Reviewing mutations in a minibinder against the neuropilin-1 CUB domain

The target is a CUB domain of rat neuropilin-1: CGGTIKIENPGYLTSPGYPHSYHPSEKCEWLIQAPEPYQRIMINFNPHFDLEDRDCKYDYVEVIDGENEGGRLWGKFCGKIAPSPVVSSGPFLFIKFVSDYETHGAGFSIRYEIF

The starting minibinder is: GPLAGMSPEEILADALFIVRRMLEGALDQMEEYLRQRAERDSPEEQAAPLDRYLEQLARNMRRVLEDARRAAQ

Every structure and binding outcome here comes from computational prediction, and none has been measured.

The first design makes L57E in the binder's second helix, where leucine rests against target P85. Predicted affinity decreases sharply. No reliable pose emerges, probably because a charged carboxylate is a poor partner for the nonpolar proline ring. The starting sequence remains the running best.

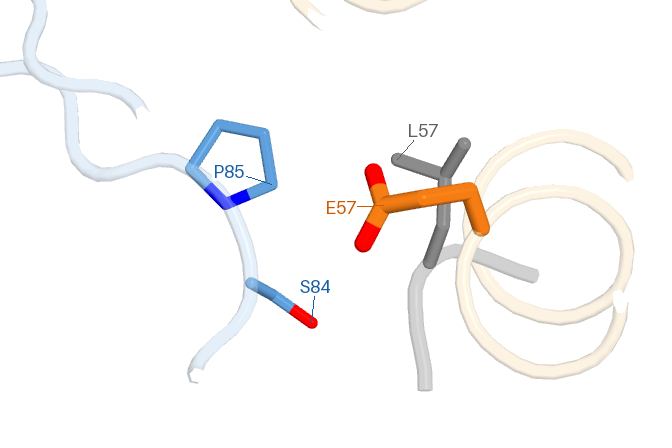
L57E is shown near target S84 and P85, with the old side chain gray, the new one orange and target residues blue. Throughout, dashed lines are the polar contacts of just the one model drawn; the text follows the consensus of the predictions, so the two can differ.

Next, I18T changes a first-helix isoleucine that contacts target F115. The calculation strongly favors it, and it becomes the running best. Threonine keeps the F115 contact, while binder D28 gains a salt bridge to target R111. The smaller side chain may let the helix settle more closely.

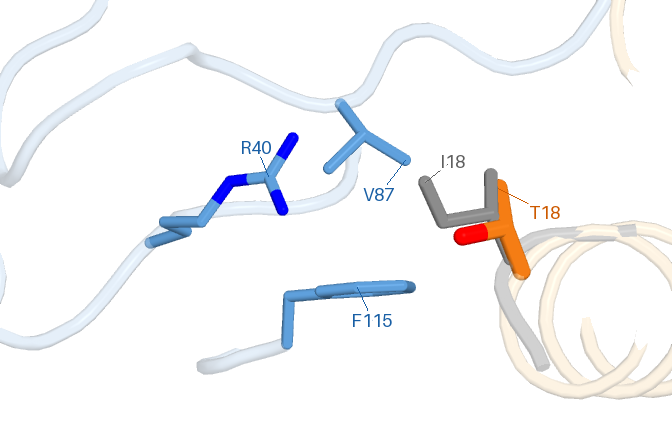
I18T is shown with target R40, V87 and F115.

With T18 carried forward, R37M replaces a first-helix arginine that has no stable target contact. This is predicted to weaken binding greatly. Methionine finds no partner either, but binder Q29 loses its hydrogen bond to target Y12 and its contact with target R111, bonding instead to the target's N44 backbone. The effect appears to be indirect.

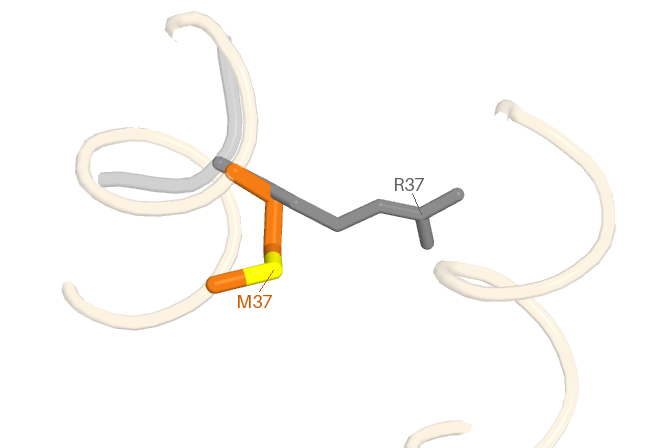
R37M is shown with no target residue close enough to draw.

A26I and Y53W come together. Binder A26 hydrogen-bonds through its backbone to target N44, while binder Y53 bonds to the backbone of target F45 and lies against target P47 and A82. The pair is predicted to be very damaging. The pose shifts, placing I26 against target S84 and P85 and W53 against target I81, and the salt bridge to target R111 disappears. Added bulk may displace the helices, though neither mutation can be singled out.

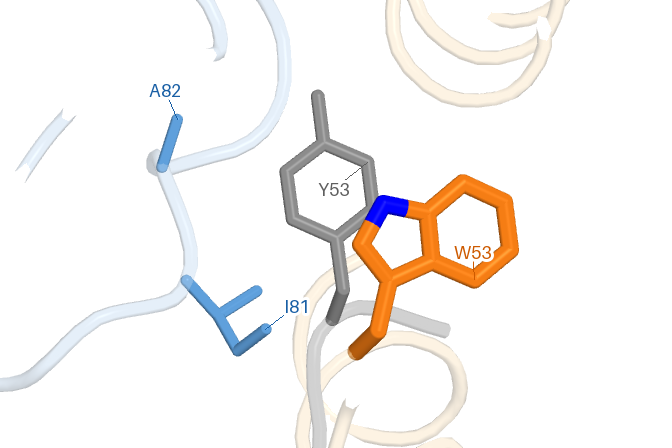
Y53W is shown with target I81 and A82, with the old binder overlaid on the new pose.

Another design pairs R21V with Q36L. Binder R21 forms a salt bridge with target E113, bonds to the backbone of target I114 and touches target M42 and F115, while binder Q36 hydrogen-bonds to target N46. A large decrease in predicted affinity follows. Valine keeps only the nonpolar contacts, and leucine lies against target Y18, P19 and H48. Binder A26, Q29 and Y53 also lose hydrogen bonds, so a broad loss of polar interactions is the likely cost.

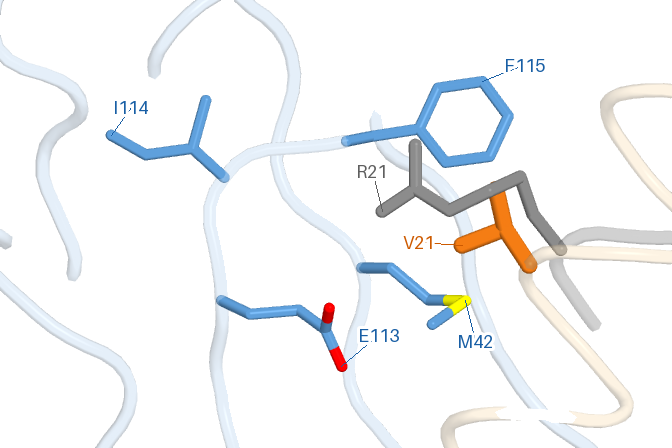
R21V is shown with target M42, E113, I114 and F115.

E32N and Y33I alter neighbors on the first helix, where E32 grazes target Y12 and N46 and Y33 covers target P47 and H48. The calculation strongly disfavors the combination. The binder adopts a different pose, with I33 on target W74 and N32 lacking a steady partner. Losing the aromatic ring could unseat the helix, but the mutations are not tested separately.

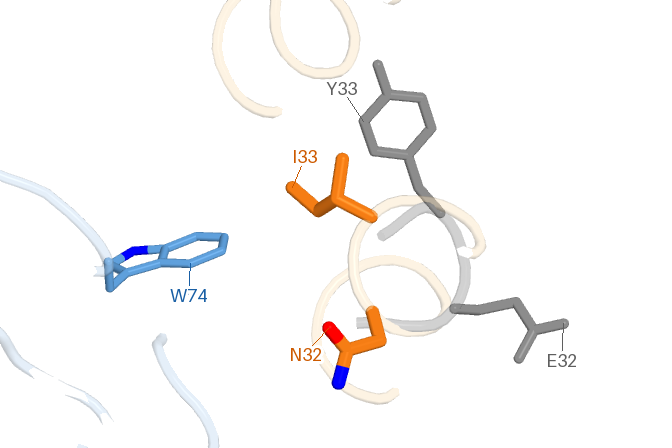
Y33I and E32N are shown with target W74, with the old binder overlaid on the new pose.

G25A adds a methyl group where the binder only brushes target M42 and N44, and the accompanying Q36E puts a charge on the side chain bonded to target N46. Together they are predicted to weaken binding substantially. E36 keeps that bond, and A25 touches target M42 and bonds through its backbone to target N44. However, binder A26 loses its bond to that asparagine, and the links to the target's I114 backbone and from binder D28 to target R111 go too. Either crowding or the new charge could be responsible.

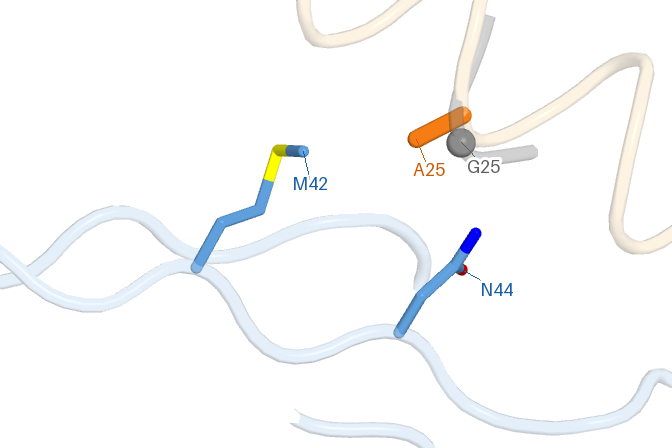
G25A is shown with target M42 and N44.

On the second helix, Q46I replaces a glutamine at the fringe of target H48. Predicted affinity decreases steeply. Isoleucine makes no lasting contact, while binder Q29 trades target Y12 and R111 for backbone bonds to target N44 and F45, and binder A26 loses its hydrogen bond. The local contacts do not explain so large an effect.

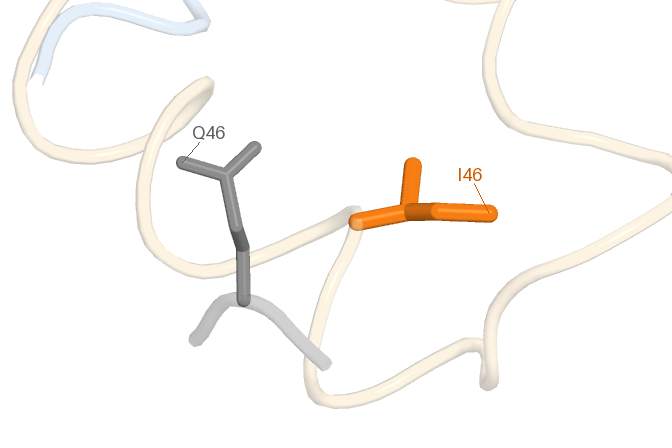
Q46I is shown with the old binder overlaid on the new pose and no target residue near enough to draw.

Q29I changes the binder glutamine that bonds to target Y12 and sits against target N44, F45 and R111. It is predicted to be highly damaging. Isoleucine retains the packing and adds target N46, but cannot make the hydrogen bond. Binder A26 and Y53 lose theirs as well, and binder M22 leaves target P85. This polar patch seems to suit a flexible amide better than a branched hydrocarbon.

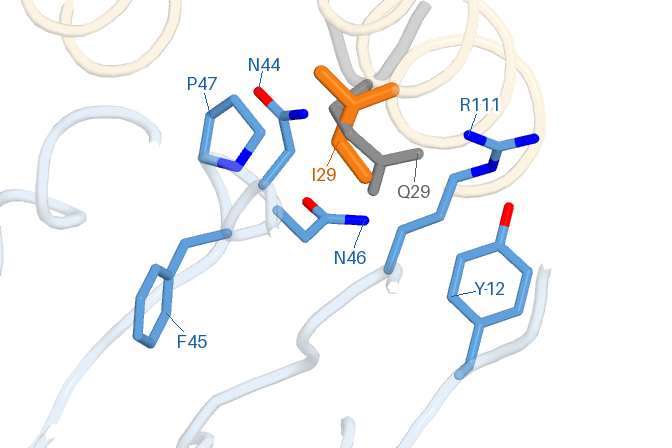
Q29I is shown with target Y12, N44, F45, N46, P47 and R111.

Q56T and N60A shorten side chains on the second helix. Binder Q56 touches target I81, while binder N60 touches target S84 and bonds to the backbone of target P85. Predicted affinity increases, and both mutations join I18T in the running best. T56 now meets target P83 and S84, A60 only skims target S84, and binder R37 reaches target H48. Shorter side chains may fit this loop well enough to offset the lost hydrogen bond, although the credit belongs to the pair.

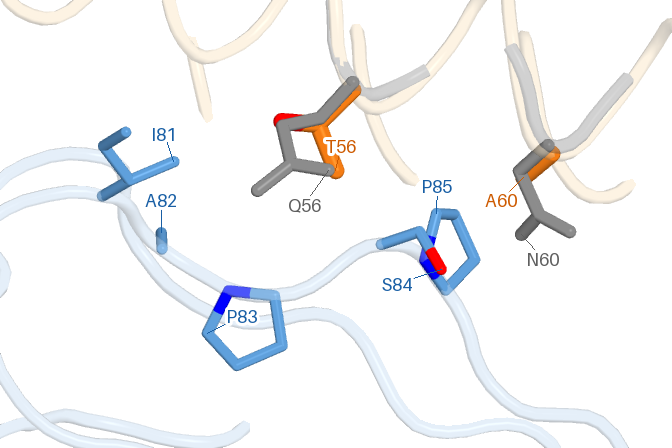
Q56T and N60A are shown along target I81 to P85.

From this new running best, F17M replaces a binder ring that leans on target F115. Predicted affinity is essentially unchanged, and the mutation is not kept. Methionine makes the same contact, suggesting that a nonpolar side chain can serve here without being aromatic.

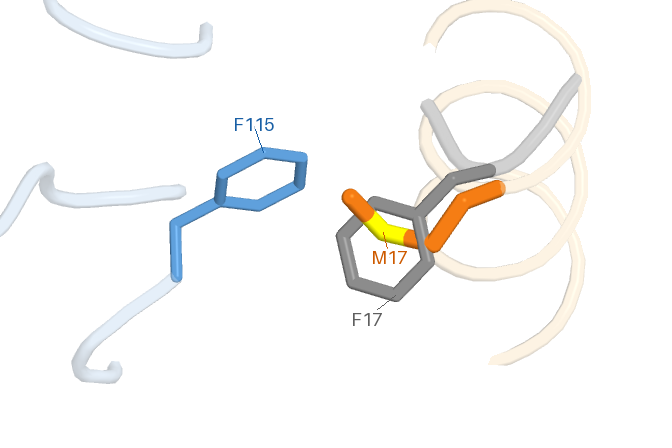
F17M is shown with target F115.

R37M is now combined with L57V, at binder positions touching target H48 and P85, respectively. The calculation disfavors this design. Both contacts survive, but binder A26 loses its bond to target N44 and binder Q29 leaves target R111. Valine may fill the space beside the proline less well, though this design alone cannot separate the two mutations.

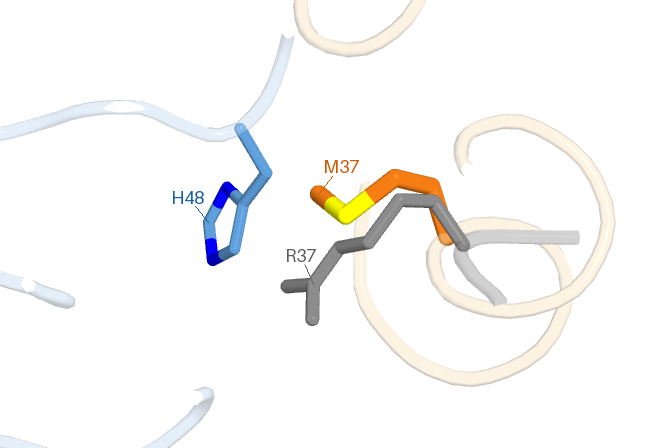
R37M is shown with target H48.

Q36L, on its own, removes the binder amide that bonds to target N46. It is predicted to be tolerated, with no clear gain, and is not carried forward. Leucine rests on target P19 and H48, and binder R37 gains a hydrogen bond to that histidine, which may compensate. This points to R21V as the likelier problem in the earlier pair, although the background differs.

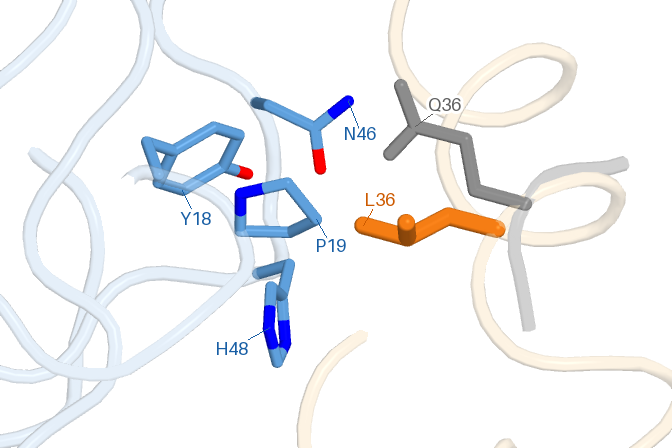
Q36L is shown with target Y18, P19, N46 and H48.

M22F puts a ring in place of the first-helix methionine lying against target P85. The mutation is predicted to weaken binding. Phenylalanine reaches target M42 and V87 as well as P85, but binder A26 loses its bond to target N44 and binder Q29 loses contact with target R111. The rigid ring may gain local packing at the expense of the helix's overall fit.

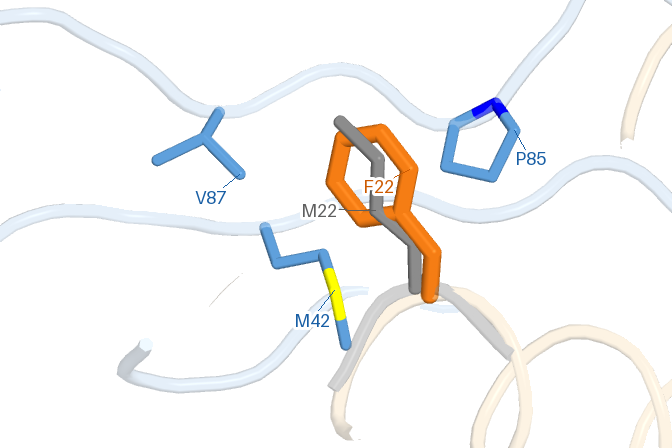
M22F is shown with target M42, P85 and V87.

M22W and A26S then change both that methionine on target P85 and the alanine whose backbone bonds to target N44. Predicted affinity decreases greatly. Both interactions persist, while binder T56 slips off target P83. Extra bulk at either position is a plausible cause, but the contacts explain little of the loss.

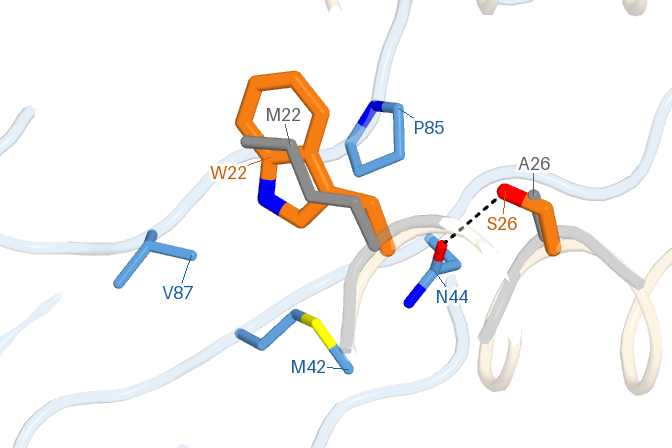
M22W and A26S are shown with target M42, N44, P85 and V87.

Y53N shrinks the binder tyrosine that bonds to the target's F45 backbone and nestles among target F45, P47 and A82. The change is predicted to be damaging. Asparagine hardly reaches target P47 and A82, the hydrogen bond is gone, and binder R37 loses target H48. Tyrosine probably suits this site because its ring fills the space while positioning a hydroxyl, a combination that neither asparagine nor tryptophan offers.

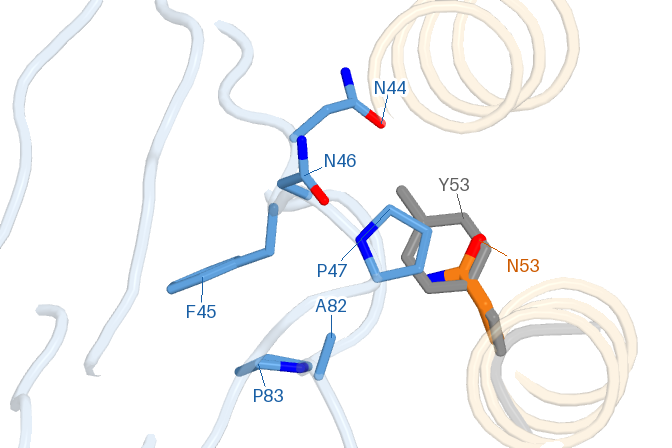
Y53N is shown with target N44 to P47, A82 and P83.

F17M and L57M place methionines where the binder touches target F115 and P85, respectively. This pair is disfavored by the calculation, although both contacts remain. Since F17M alone is tolerated, L57M is the likelier cause, perhaps because its flexible chain fits the proline less snugly than leucine does.

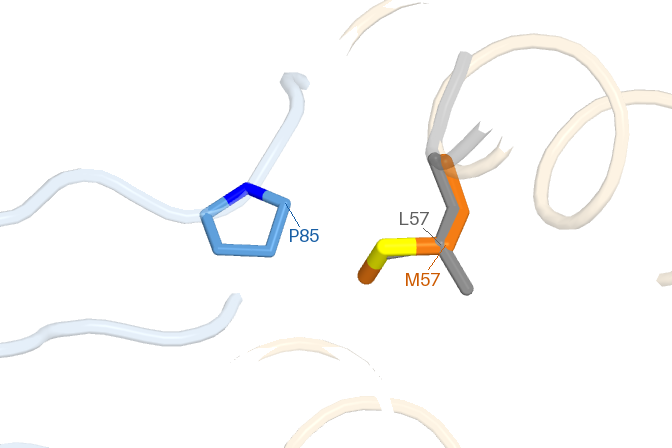
L57M is shown with target P85.

R37M returns alone, now in a background where the arginine contacts target H48. Predicted affinity stays about the same, and the running best is unchanged. Methionine has no steady partner and binder T56 loses target P83, but binder Q29 gains hydrogen bonds to target N46 and the target's N44 backbone, possibly compensating. This implicates L57V in the earlier pairing. It also suggests that the cost of R37M depends on the surrounding sequence, since it is strongly disfavored before Q56T and N60A are present.

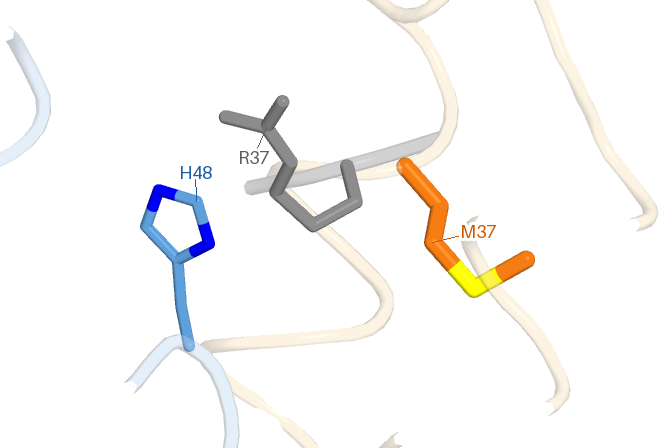
R37M is shown beside target H48.

The best design overall carries I18T, Q56T and N60A, and the calculation strongly favors it over the start, with a confidently predicted interface. Its sequence is: GPLAGMSPEEILADALFTVRRMLEGALDQMEEYLRQRAERDSPEEQAAPLDRYLETLARAMRRVLEDARRAAQ

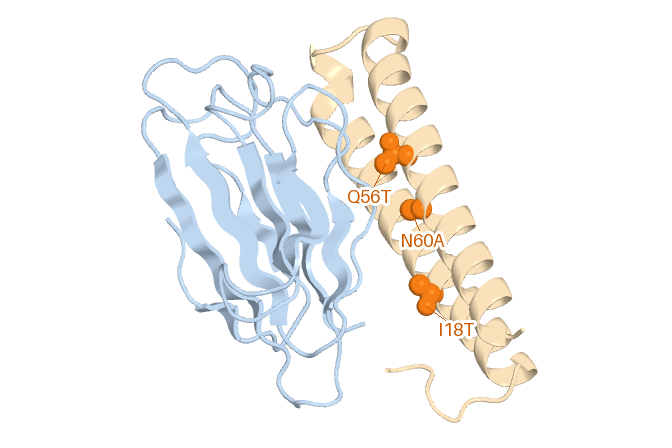
The final complex is shown with the target pale blue, the binder pale orange and the side chains that differ from the start as orange spheres.

Against this target, the predictions favor a binder that combines well-placed polar groups with closely sized nonpolar side chains. On the first helix, that means arginine at 21 for target E113 and the I114 backbone, glutamine at 29 for the patch around target N44 and R111, and probably tyrosine at 33 over target P47 and H48. Beside target F115, threonine is favored over isoleucine at binder position 18, while position 17 accepts phenylalanine or methionine. Binder position 36 accepts glutamine or leucine, and arginine is the safer choice at 37.

On the second helix, the predictions favor tyrosine at 53 to reach the target's F45 backbone, leucine at 57 against target P85, and the small pair T56 and A60 along the target loop at P83 and S84. They disfavor glutamate at binder position 57, and probably valine and methionine there too, as well as aromatic rings at 22 and isoleucine at 29 or 46. Binder G25 and A26 are best left small, though that evidence comes only from paired mutations. Added packing is generally disfavored when it comes with the loss of the backbone hydrogen bond from binder A26 to target N44.